Researcher: How does a small protein hold a surface that is greasy in the middle and charged around the edge? This site on a Sel1 repeat family protein from Rheinheimera is mostly helical. Leucine, methionine, tyrosine and proline side chains offer nonpolar contact, while lysines, arginines and acids surround them. A binder needs nonpolar bulk in some places and matched charge in others. The partner is a 63-residue minibinder, and each candidate changes the best design so far, the template.
Target sequence: MKMLMTLTAVLLSSQVFASAPEEVVIKDFEYTNKYELALRQTKHSDKGKAFPVLLEYAKYGEKLAQYMVGTFYLSGIGTEANPTEGLIWIGTALEQRTAEWQRTYDNITAKLPDDQKAMLNDLVKKRIELYGVQAQKMSCRNEAAVMGSNKRYHVCTKIRDGAQRVTVVKYPNS
Starting binder, the first template: MIKYSNKVEITPESEDYSYDELIKLQKSIIKFLLENEEYFEEKFDFIFNGGYKDDDGNIVPYL

Modeller: Every verdict on binding here is read from a score computed on a modelled interface; the structures are modelled too, and nothing is measured. In the starting model, the binder's first helix lies along the target's P83, T84, I108 and M119. Its later segments reach the target's L39, L64, M68 and E100.

Researcher: Take L22W+L33E first. Binder L22 only grazes the target's M119 and L123, while L33 packs against the target's P83 and I108. What do a bulky aromatic and an acid do there?

Modeller: The pair is predicted to be strongly deleterious, so the template stays. The model places neither new side chain reliably, so there are no new contacts to read. A likely problem is E33, which brings charge to a nonpolar patch, but W22's share can't be separated.

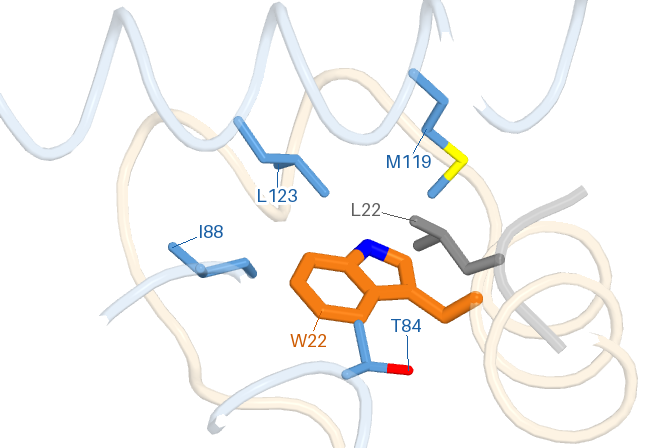
L22W on the binder, with the old side chain in gray, the new one in orange and target residues T84, I88, M119 and L123 in blue. In every panel, a dashed line is a polar contact in that particular model; the text goes by what most predictions agree on, which may be fewer bonds.

Researcher: Next is L25S+V60R. L25 sits mid-helix against the target's T84, L112, Q116 and M119. V60, on the second strand, has only slight contact with the target's Y153.

Modeller: Predicted binding is weaker, and the template is kept. Again the placement is too uncertain to list contacts. Serine is small and polar, so it probably fills the space beside L112 and M119 poorly; what R60 adds is unknown.

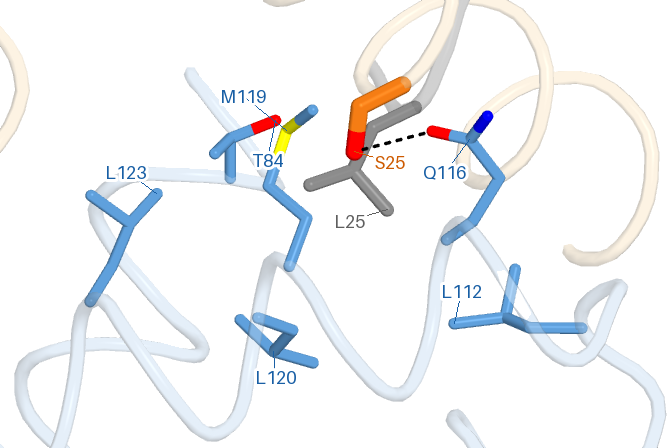
L25S on the binder, near target residues T84, L112, Q116 and M119.

Researcher: Now F32H+I47F, both on the helix. F32 packs on the target's N107 and I108, and I47 on the target's Y67. One replacement adds polarity, the other an aromatic ring.

Modeller: This candidate is predicted to strengthen binding, and both replacements go into the template. H32 hydrogen-bonds to the backbone of the target's N107 and still packs on I108. F47 keeps Y67 and adds the target's M68, perhaps because its larger side chain offers more nonpolar surface. The two effects aren't separated.

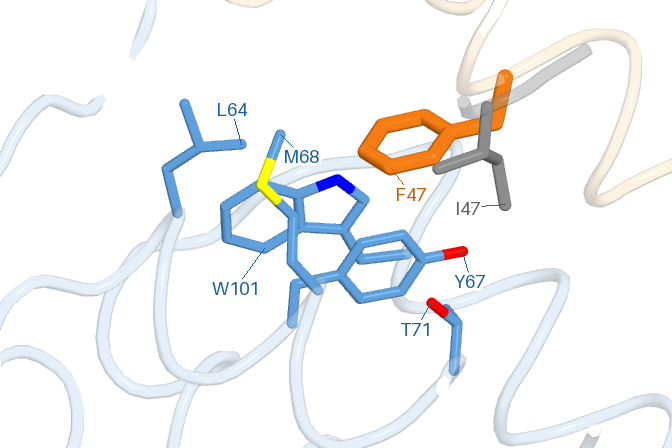
I47F on the binder, near target residues L64, Y67, M68 and T71.

Researcher: E21D+L22Y+N58G comes next. E21 packs on the target's M119, L22 makes slight contact with the target's M119 and L123, and N58, on the second strand, has no steady target contact.

Modeller: The combination is computed to be unfavorable, so the template is unchanged. Yet D21 still packs on M119, and Y22 packs more fully than leucine did on M119 and L123. Elsewhere, binder E13 loses the target's L130 and binder F48 loses the target's T42. The local contacts don't explain the result.

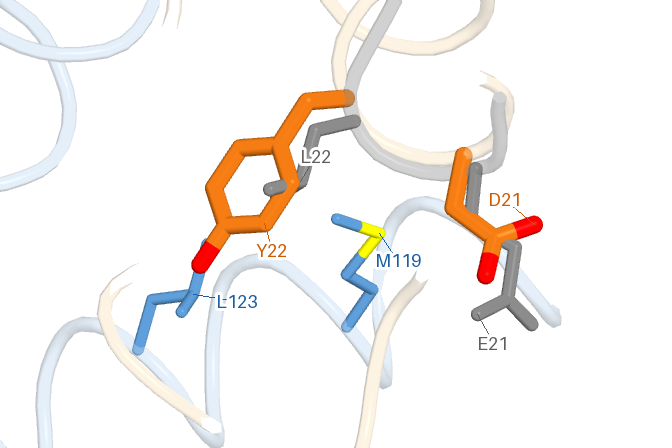
L22Y and E21D on the binder, near target residues M119 and L123.

Researcher: What about K53L+Y62F? K53, on the first strand, lies loosely near the target's E100 and R103. Y62, in the C-terminal loop, hydrogen-bonds to the target's T42 and packs on its K43, L64 and M68.

Modeller: It is predicted to be beneficial, and L53 and F62 join the template. L53 now packs on the target's L39 and R40, while F62 packs on the target's Y153. Binder F47 also gains the target's L64. Leucine's nonpolar side chain plausibly suits L39 better than a lysine would, though the gain belongs to the pair.

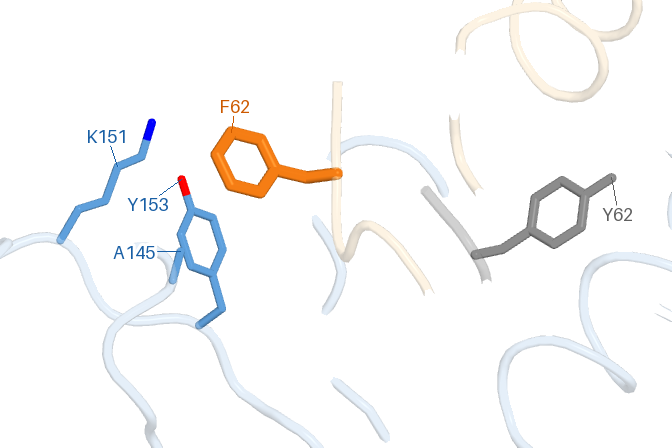
Y62F, with the old binder laid onto the new pose, near target residues A145, K151 and Y153.

Researcher: Consider Q26L+K43R. Q26 packs on the target's P83 and hydrogen-bonds to T84, both to its side chain and to its backbone. K43 forms a salt bridge with the target's E100 and packs on its T104. Arginine at least keeps the positive charge.

Modeller: Even so, predicted binding is much weaker, and the template stands. L26 still packs on P83 but has no hydrogen bond to T84. R43 loses E100 and ends up near the target's R103, a like charge. Lost polar pairing is a reasonable inference, with the two shares unresolved.

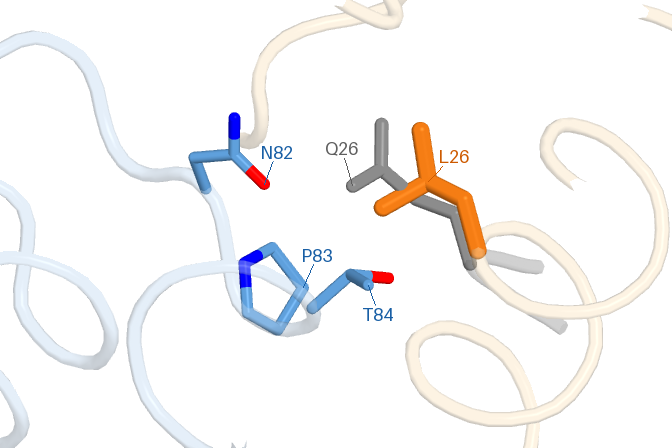
Q26L on the binder, near target residues N82, P83 and T84.

Researcher: E15K+H32F+F40Y puts phenylalanine back at position 32. H32 hydrogen-bonds to the backbone of the target's N107 and packs on its I108 and K111. F40 packs on the target's N107 and I108, and E15, in a loop, touches nothing steadily.

Modeller: The trio is computed to be favorable, and all three replacements enter the template. F32 packs on N107 and I108, Y40 packs on I108, and K15 still has no steady contact. Binder S5 gains packing on the target's E80 and a backbone-to-backbone hydrogen bond with its A81. Nonpolar F32 may suit I108, but H32 also arrived in a stronger candidate, so that position remains unsettled.

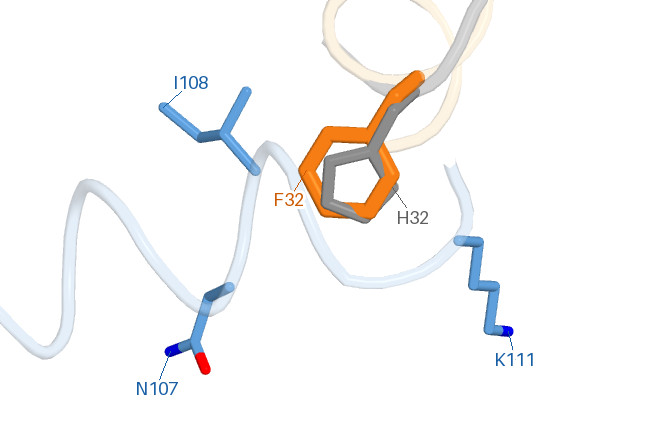
H32F on the binder, near target residues N107, I108 and K111.

Researcher: S5E+I30L+Y40S changes three contacting positions. S5 has the E80 and A81 contacts just described, I30 packs on the target's P83, and Y40 packs on the target's I108.

Modeller: This one is predicted to be strongly deleterious, so none of it is kept. E5 sits close to the target's E80, L30 barely meets P83, and S40 has no steady contact. Binder K43 also loses its salt bridge with the target's E100. Repulsion between E5 and E80 probably contributes, but three changes came together.

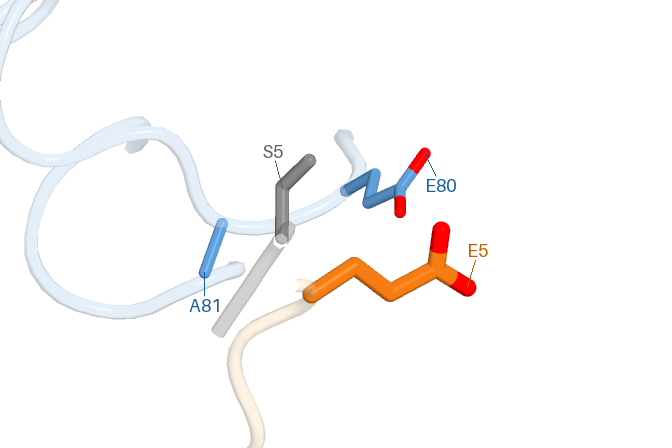
S5E on the binder, near target residues E80 and A81.

Researcher: Y40F+F62Y swaps a hydroxyl out at one position and in at another. In the current template, Y40 packs on the target's I108, and F62 packs on the target's K43, L64 and M68.

Modeller: Predicted binding is weaker, and the template keeps Y40 and F62. F40 holds I108, while Y62 keeps its packing and even gains a hydrogen bond to the target's T42. Losses appear elsewhere: binder Y52 leaves the target's W101, and L53's backbone loses its hydrogen bond to E100. The contacts at the two edited positions don't account for the drop.

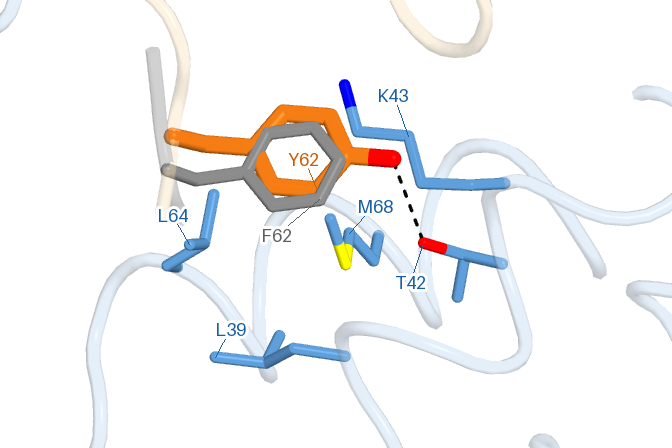
F62Y on the binder, near target residues L39, T42, K43, L64 and M68.

Researcher: Does position 62 need a ring, or just something nonpolar? E21G+F62L bears on that. E21 packs on the target's M119, and F62 on the target's K43, L64 and M68.

Modeller: The pair is computed to be strongly unfavorable, and the template is unchanged. G21 only brushes M119, and L62 has no steady target contact. Binder F47 loses the target's L64 as well. Leucine is smaller than phenylalanine and lacks its ring, which may matter here, but G21 clouds the answer.

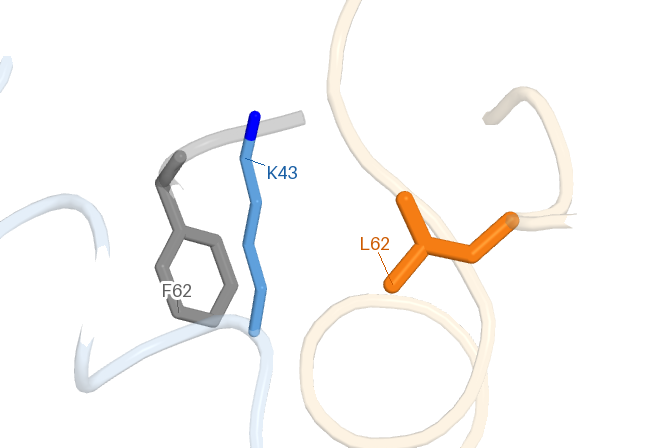
F62L, with the old binder laid onto the new pose, near target residue K43.

Researcher: F62K+L63F moves the aromatic along by one and puts a charge in its place. F62 has the same three target contacts, and L63 packs on the target's L39 and R40.

Modeller: It is predicted to weaken binding, so F62 and L63 remain. Neither K62 nor F63 keeps a steady target contact, and F47 again loses L64. A positive side chain is a doubtful substitute beside the target's K43, though the neighboring change prevents a clean assignment.

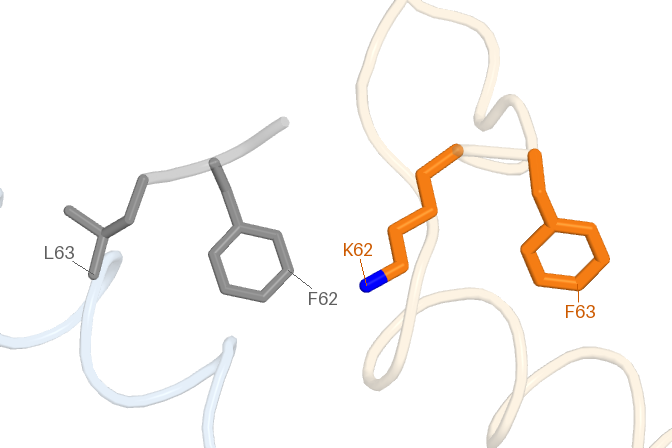
F62K and L63F, with the old binder laid onto the new pose; no target residue lies close enough to be drawn.

Researcher: Then E13W+Y40I. E13, in the N-terminal loop, packs on the target's K126, R127 and L130 and forms a salt bridge with R127. Y40 packs on the target's I108.

Modeller: The candidate is predicted to be strongly deleterious, and the template holds. W13 keeps all three packing contacts but not the salt bridge, while I40 has no steady contact. Tryptophan has no charge to pair with R127, a plausible part of the cost. Binder L33 also loses I108, so the cause may be shared.

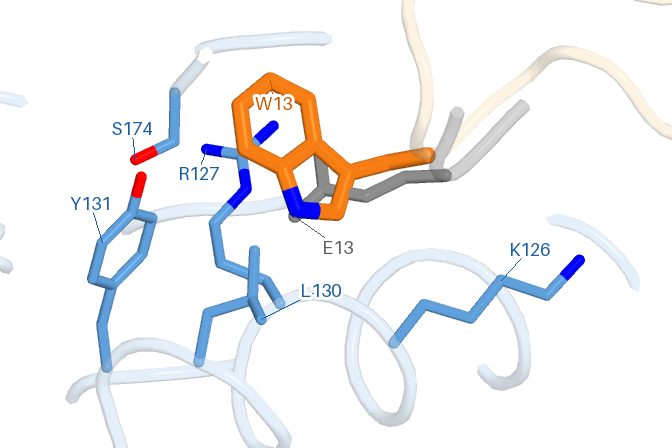
E13W on the binder, near target residues K126, R127, L130 and Y131.

Researcher: L25D+L53P returns to the mid-helix leucine, which packs on the target's T84, L112, Q116 and M119. L53 contributes a backbone hydrogen bond to the target's E100.

Modeller: Predicted binding is much weaker, and both leucines stay. The new side chains can't be placed with confidence, so no contacts can be compared. Aspartate probably suits the nonpolar surroundings of L112 and M119 badly; P53 may add its own penalty.

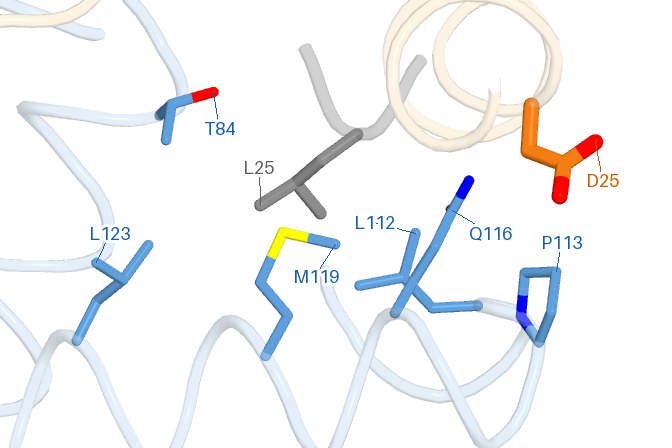
L25D laid onto the earlier design's pose, near target residues T84, L112, Q116 and M119.

Researcher: Could a longer acid manage at position 25? I2T+L25E tries one, while also changing I2, which packs on the target's S75 near the binder's N-terminus. L25 has the same four target contacts.

Modeller: This pair is also predicted to be strongly deleterious, leaving the template as it was. The model gives no dependable placement for T2 or E25. Glutamate's extra length leaves the charge in place, so the same mismatch is likely, with T2's effect unknown.

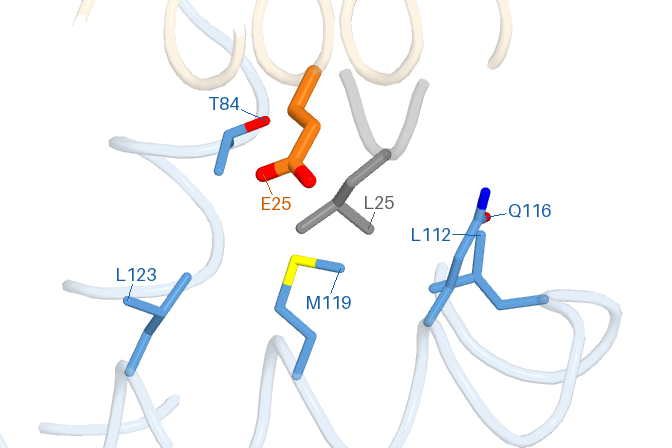
L25E laid onto the earlier design's pose, near target residues T84, L112, Q116 and M119.

Researcher: Y4R+Y40K replaces two tyrosines with positive residues. Y4 packs on the target's A81 and P83, and Y40 on the target's I108.

Modeller: The change is computed to be strongly unfavorable, and both tyrosines are retained. The pose shifts: R4 hydrogen-bonds to the backbone of the target's L74 instead of packing on A81 and P83, and K40 has no steady contact. Binder K7 gains a salt bridge with the target's E80, but K43 loses the one with E100. Charged side chains probably replace the tyrosines' nonpolar contact poorly.

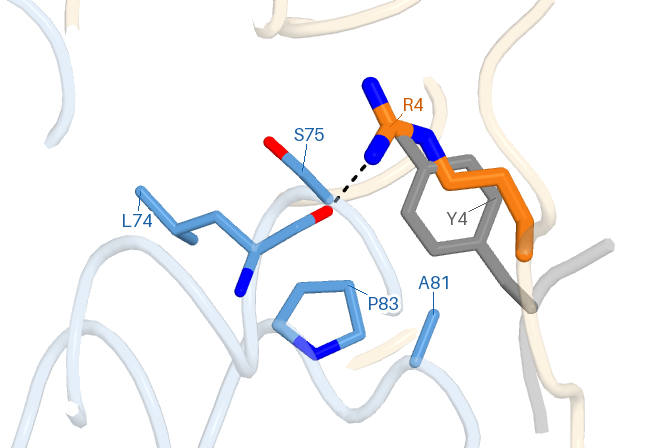
Y4R on the binder, near target residues L74, S75, A81 and P83.

Researcher: If positive charge is one test of position 40, Y40E+L53D supplies the negative one. Y40 packs on the target's I108, and L53's backbone hydrogen-bonds to the target's E100.

Modeller: It is predicted to weaken binding greatly, so the template doesn't change. The pose shifts again. E40 has no steady contact, D53 barely reaches the target's K43, and binder K43 loses both E100 and T104 on the target. An acid is an unlikely replacement for tyrosine's packing on I108, but D53 may matter as much.

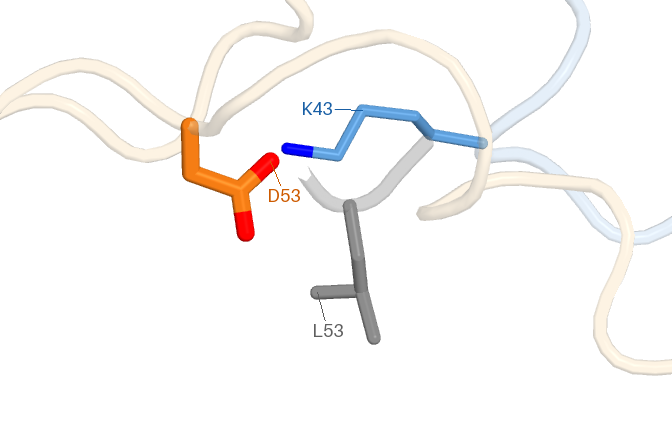
L53D, with the old binder laid onto the new pose, near target residue K43.

Researcher: S14A+I29E pairs a small change with a drastic one. S14 only skims the target's L123, while I29 packs on the target's P83, T84 and L87.

Modeller: Predicted binding is much weaker, and I29 and S14 stay in the template. No reliable placement emerges for either new residue. E29 would put a charge where isoleucine meets P83 and L87, a likely mismatch, though A14 is not tested alone.

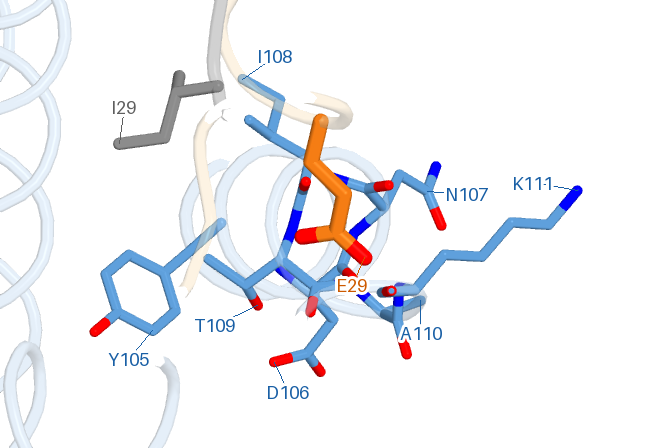
I29E laid onto the earlier design's pose, near target residues Y105 to K111.

Researcher: S5Y+Y17M+D54W touches three separate regions. S5 packs on the target's E80 and shares a backbone-to-backbone hydrogen bond with its A81. Y17 packs on the target's M119, D122 and L123 and hydrogen-bonds to D122. D54 packs on and hydrogen-bonds to the target's Y153.

Modeller: The trio is predicted to be deleterious, and the template is kept. Y5 has no steady contact, M17 keeps its packing but loses the D122 hydrogen bond, and W54 moves to the target's L39 and R40. Binder D16 also loses its salt bridge with the target's K126. Lost polar contacts may outweigh W54's new packing, but no single replacement can be blamed.

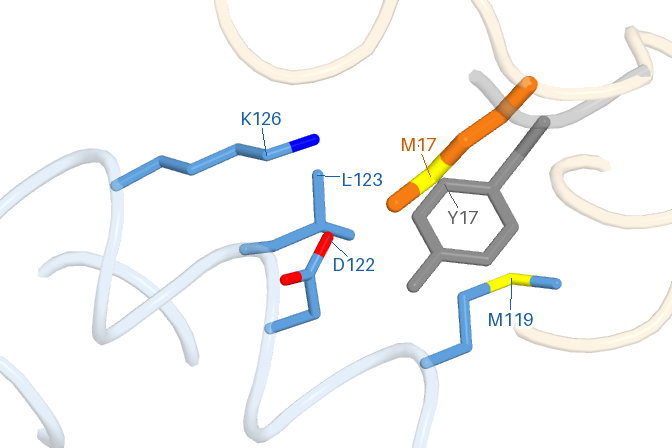
Y17M on the binder, near target residues M119, D122, L123 and K126.

Researcher: And L22H+L25R? L22 still makes only slight contact with the target's M119 and L123, while L25 packs on the target's T84, L112, Q116 and M119.

Modeller: It is computed to be strongly unfavorable, so both leucines remain. Neither H22 nor R25 has a trustworthy placement. Arginine's charge probably fits poorly beside L112 and M119, but H22 changes at the same time.

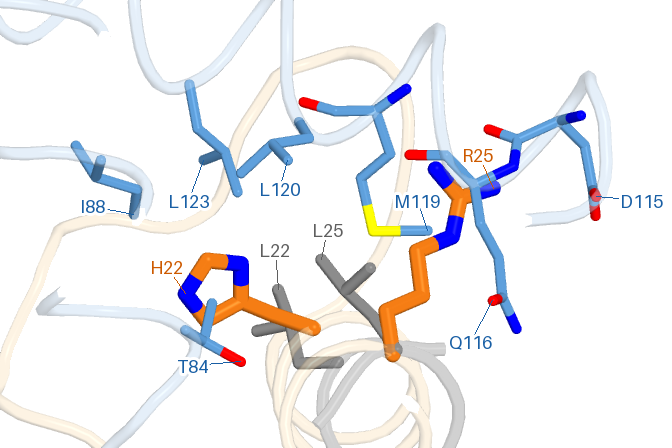
L25R and L22H laid onto the earlier design's pose, near target residues T84, Q116, M119 and L123.

Researcher: Which design does that leave as the best overall?

Modeller: The template formed by E15K+H32F+F40Y remains the best. Against the starting design it carries E15K, F40Y, I47F, K53L and Y62F, with F32 restored. Its predicted binding is much stronger than the start's.
Final binder: MIKYSNKVEITPESKDYSYDELIKLQKSIIKFLLENEEYYEEKFDFFFNGGYLDDDGNIVPFL

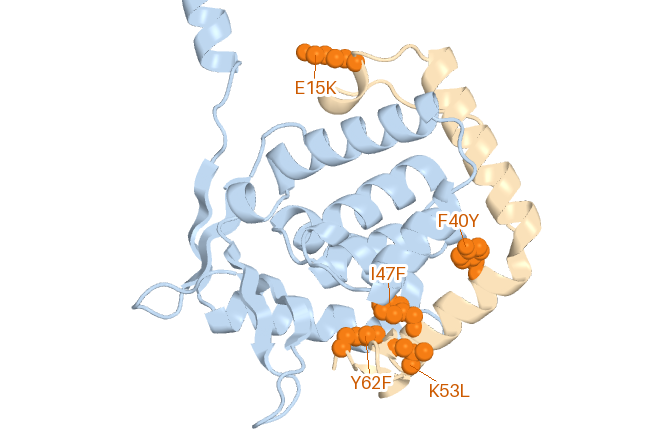
The whole final complex, with the target in pale blue, the binder in pale orange and the side chains that differ from the start as orange spheres.

Researcher: So what does this target want from a binder?

Modeller: The predictions favor a nonpolar helix face. L25 is the clearest case: serine, aspartate, glutamate and arginine all appear in weaker candidates, though always with a partner change. I29 and L33 also meet nonpolar target surface, and the one acid tried at each came in a much weaker pair. L22 has little contact, yet tryptophan, tyrosine and histidine there brought no predicted gain in their combinations.

Researcher: And the aromatic positions?

Modeller: F47 and F62 are favored around the target's L64 and M68. Tyrosine, leucine and lysine at 62 all came in weaker candidates. Y40 is favored near I108; serine, isoleucine, lysine and glutamate lost that contact, while phenylalanine kept it without a predicted gain for its pair. Position 32 accepts phenylalanine, but histidine also came in a stronger candidate. At 53, leucine is preferred over the proline and aspartate tried.

Researcher: Where should polarity stay?

Modeller: Keep Q26 for the target's T84, K43 for E100, E13 for R127, D16 for K126 and Y17 for D122. Keep S5 small beside E80 and A81; glutamate and tyrosine both came in weaker combinations. Avoid charge against the nonpolar patches, like charges facing each other, and the loss of paired polar contacts. K15 touches nothing steadily, so its contribution is unexplained. Most of these lessons come from combined replacements, and single changes would be the way to test them.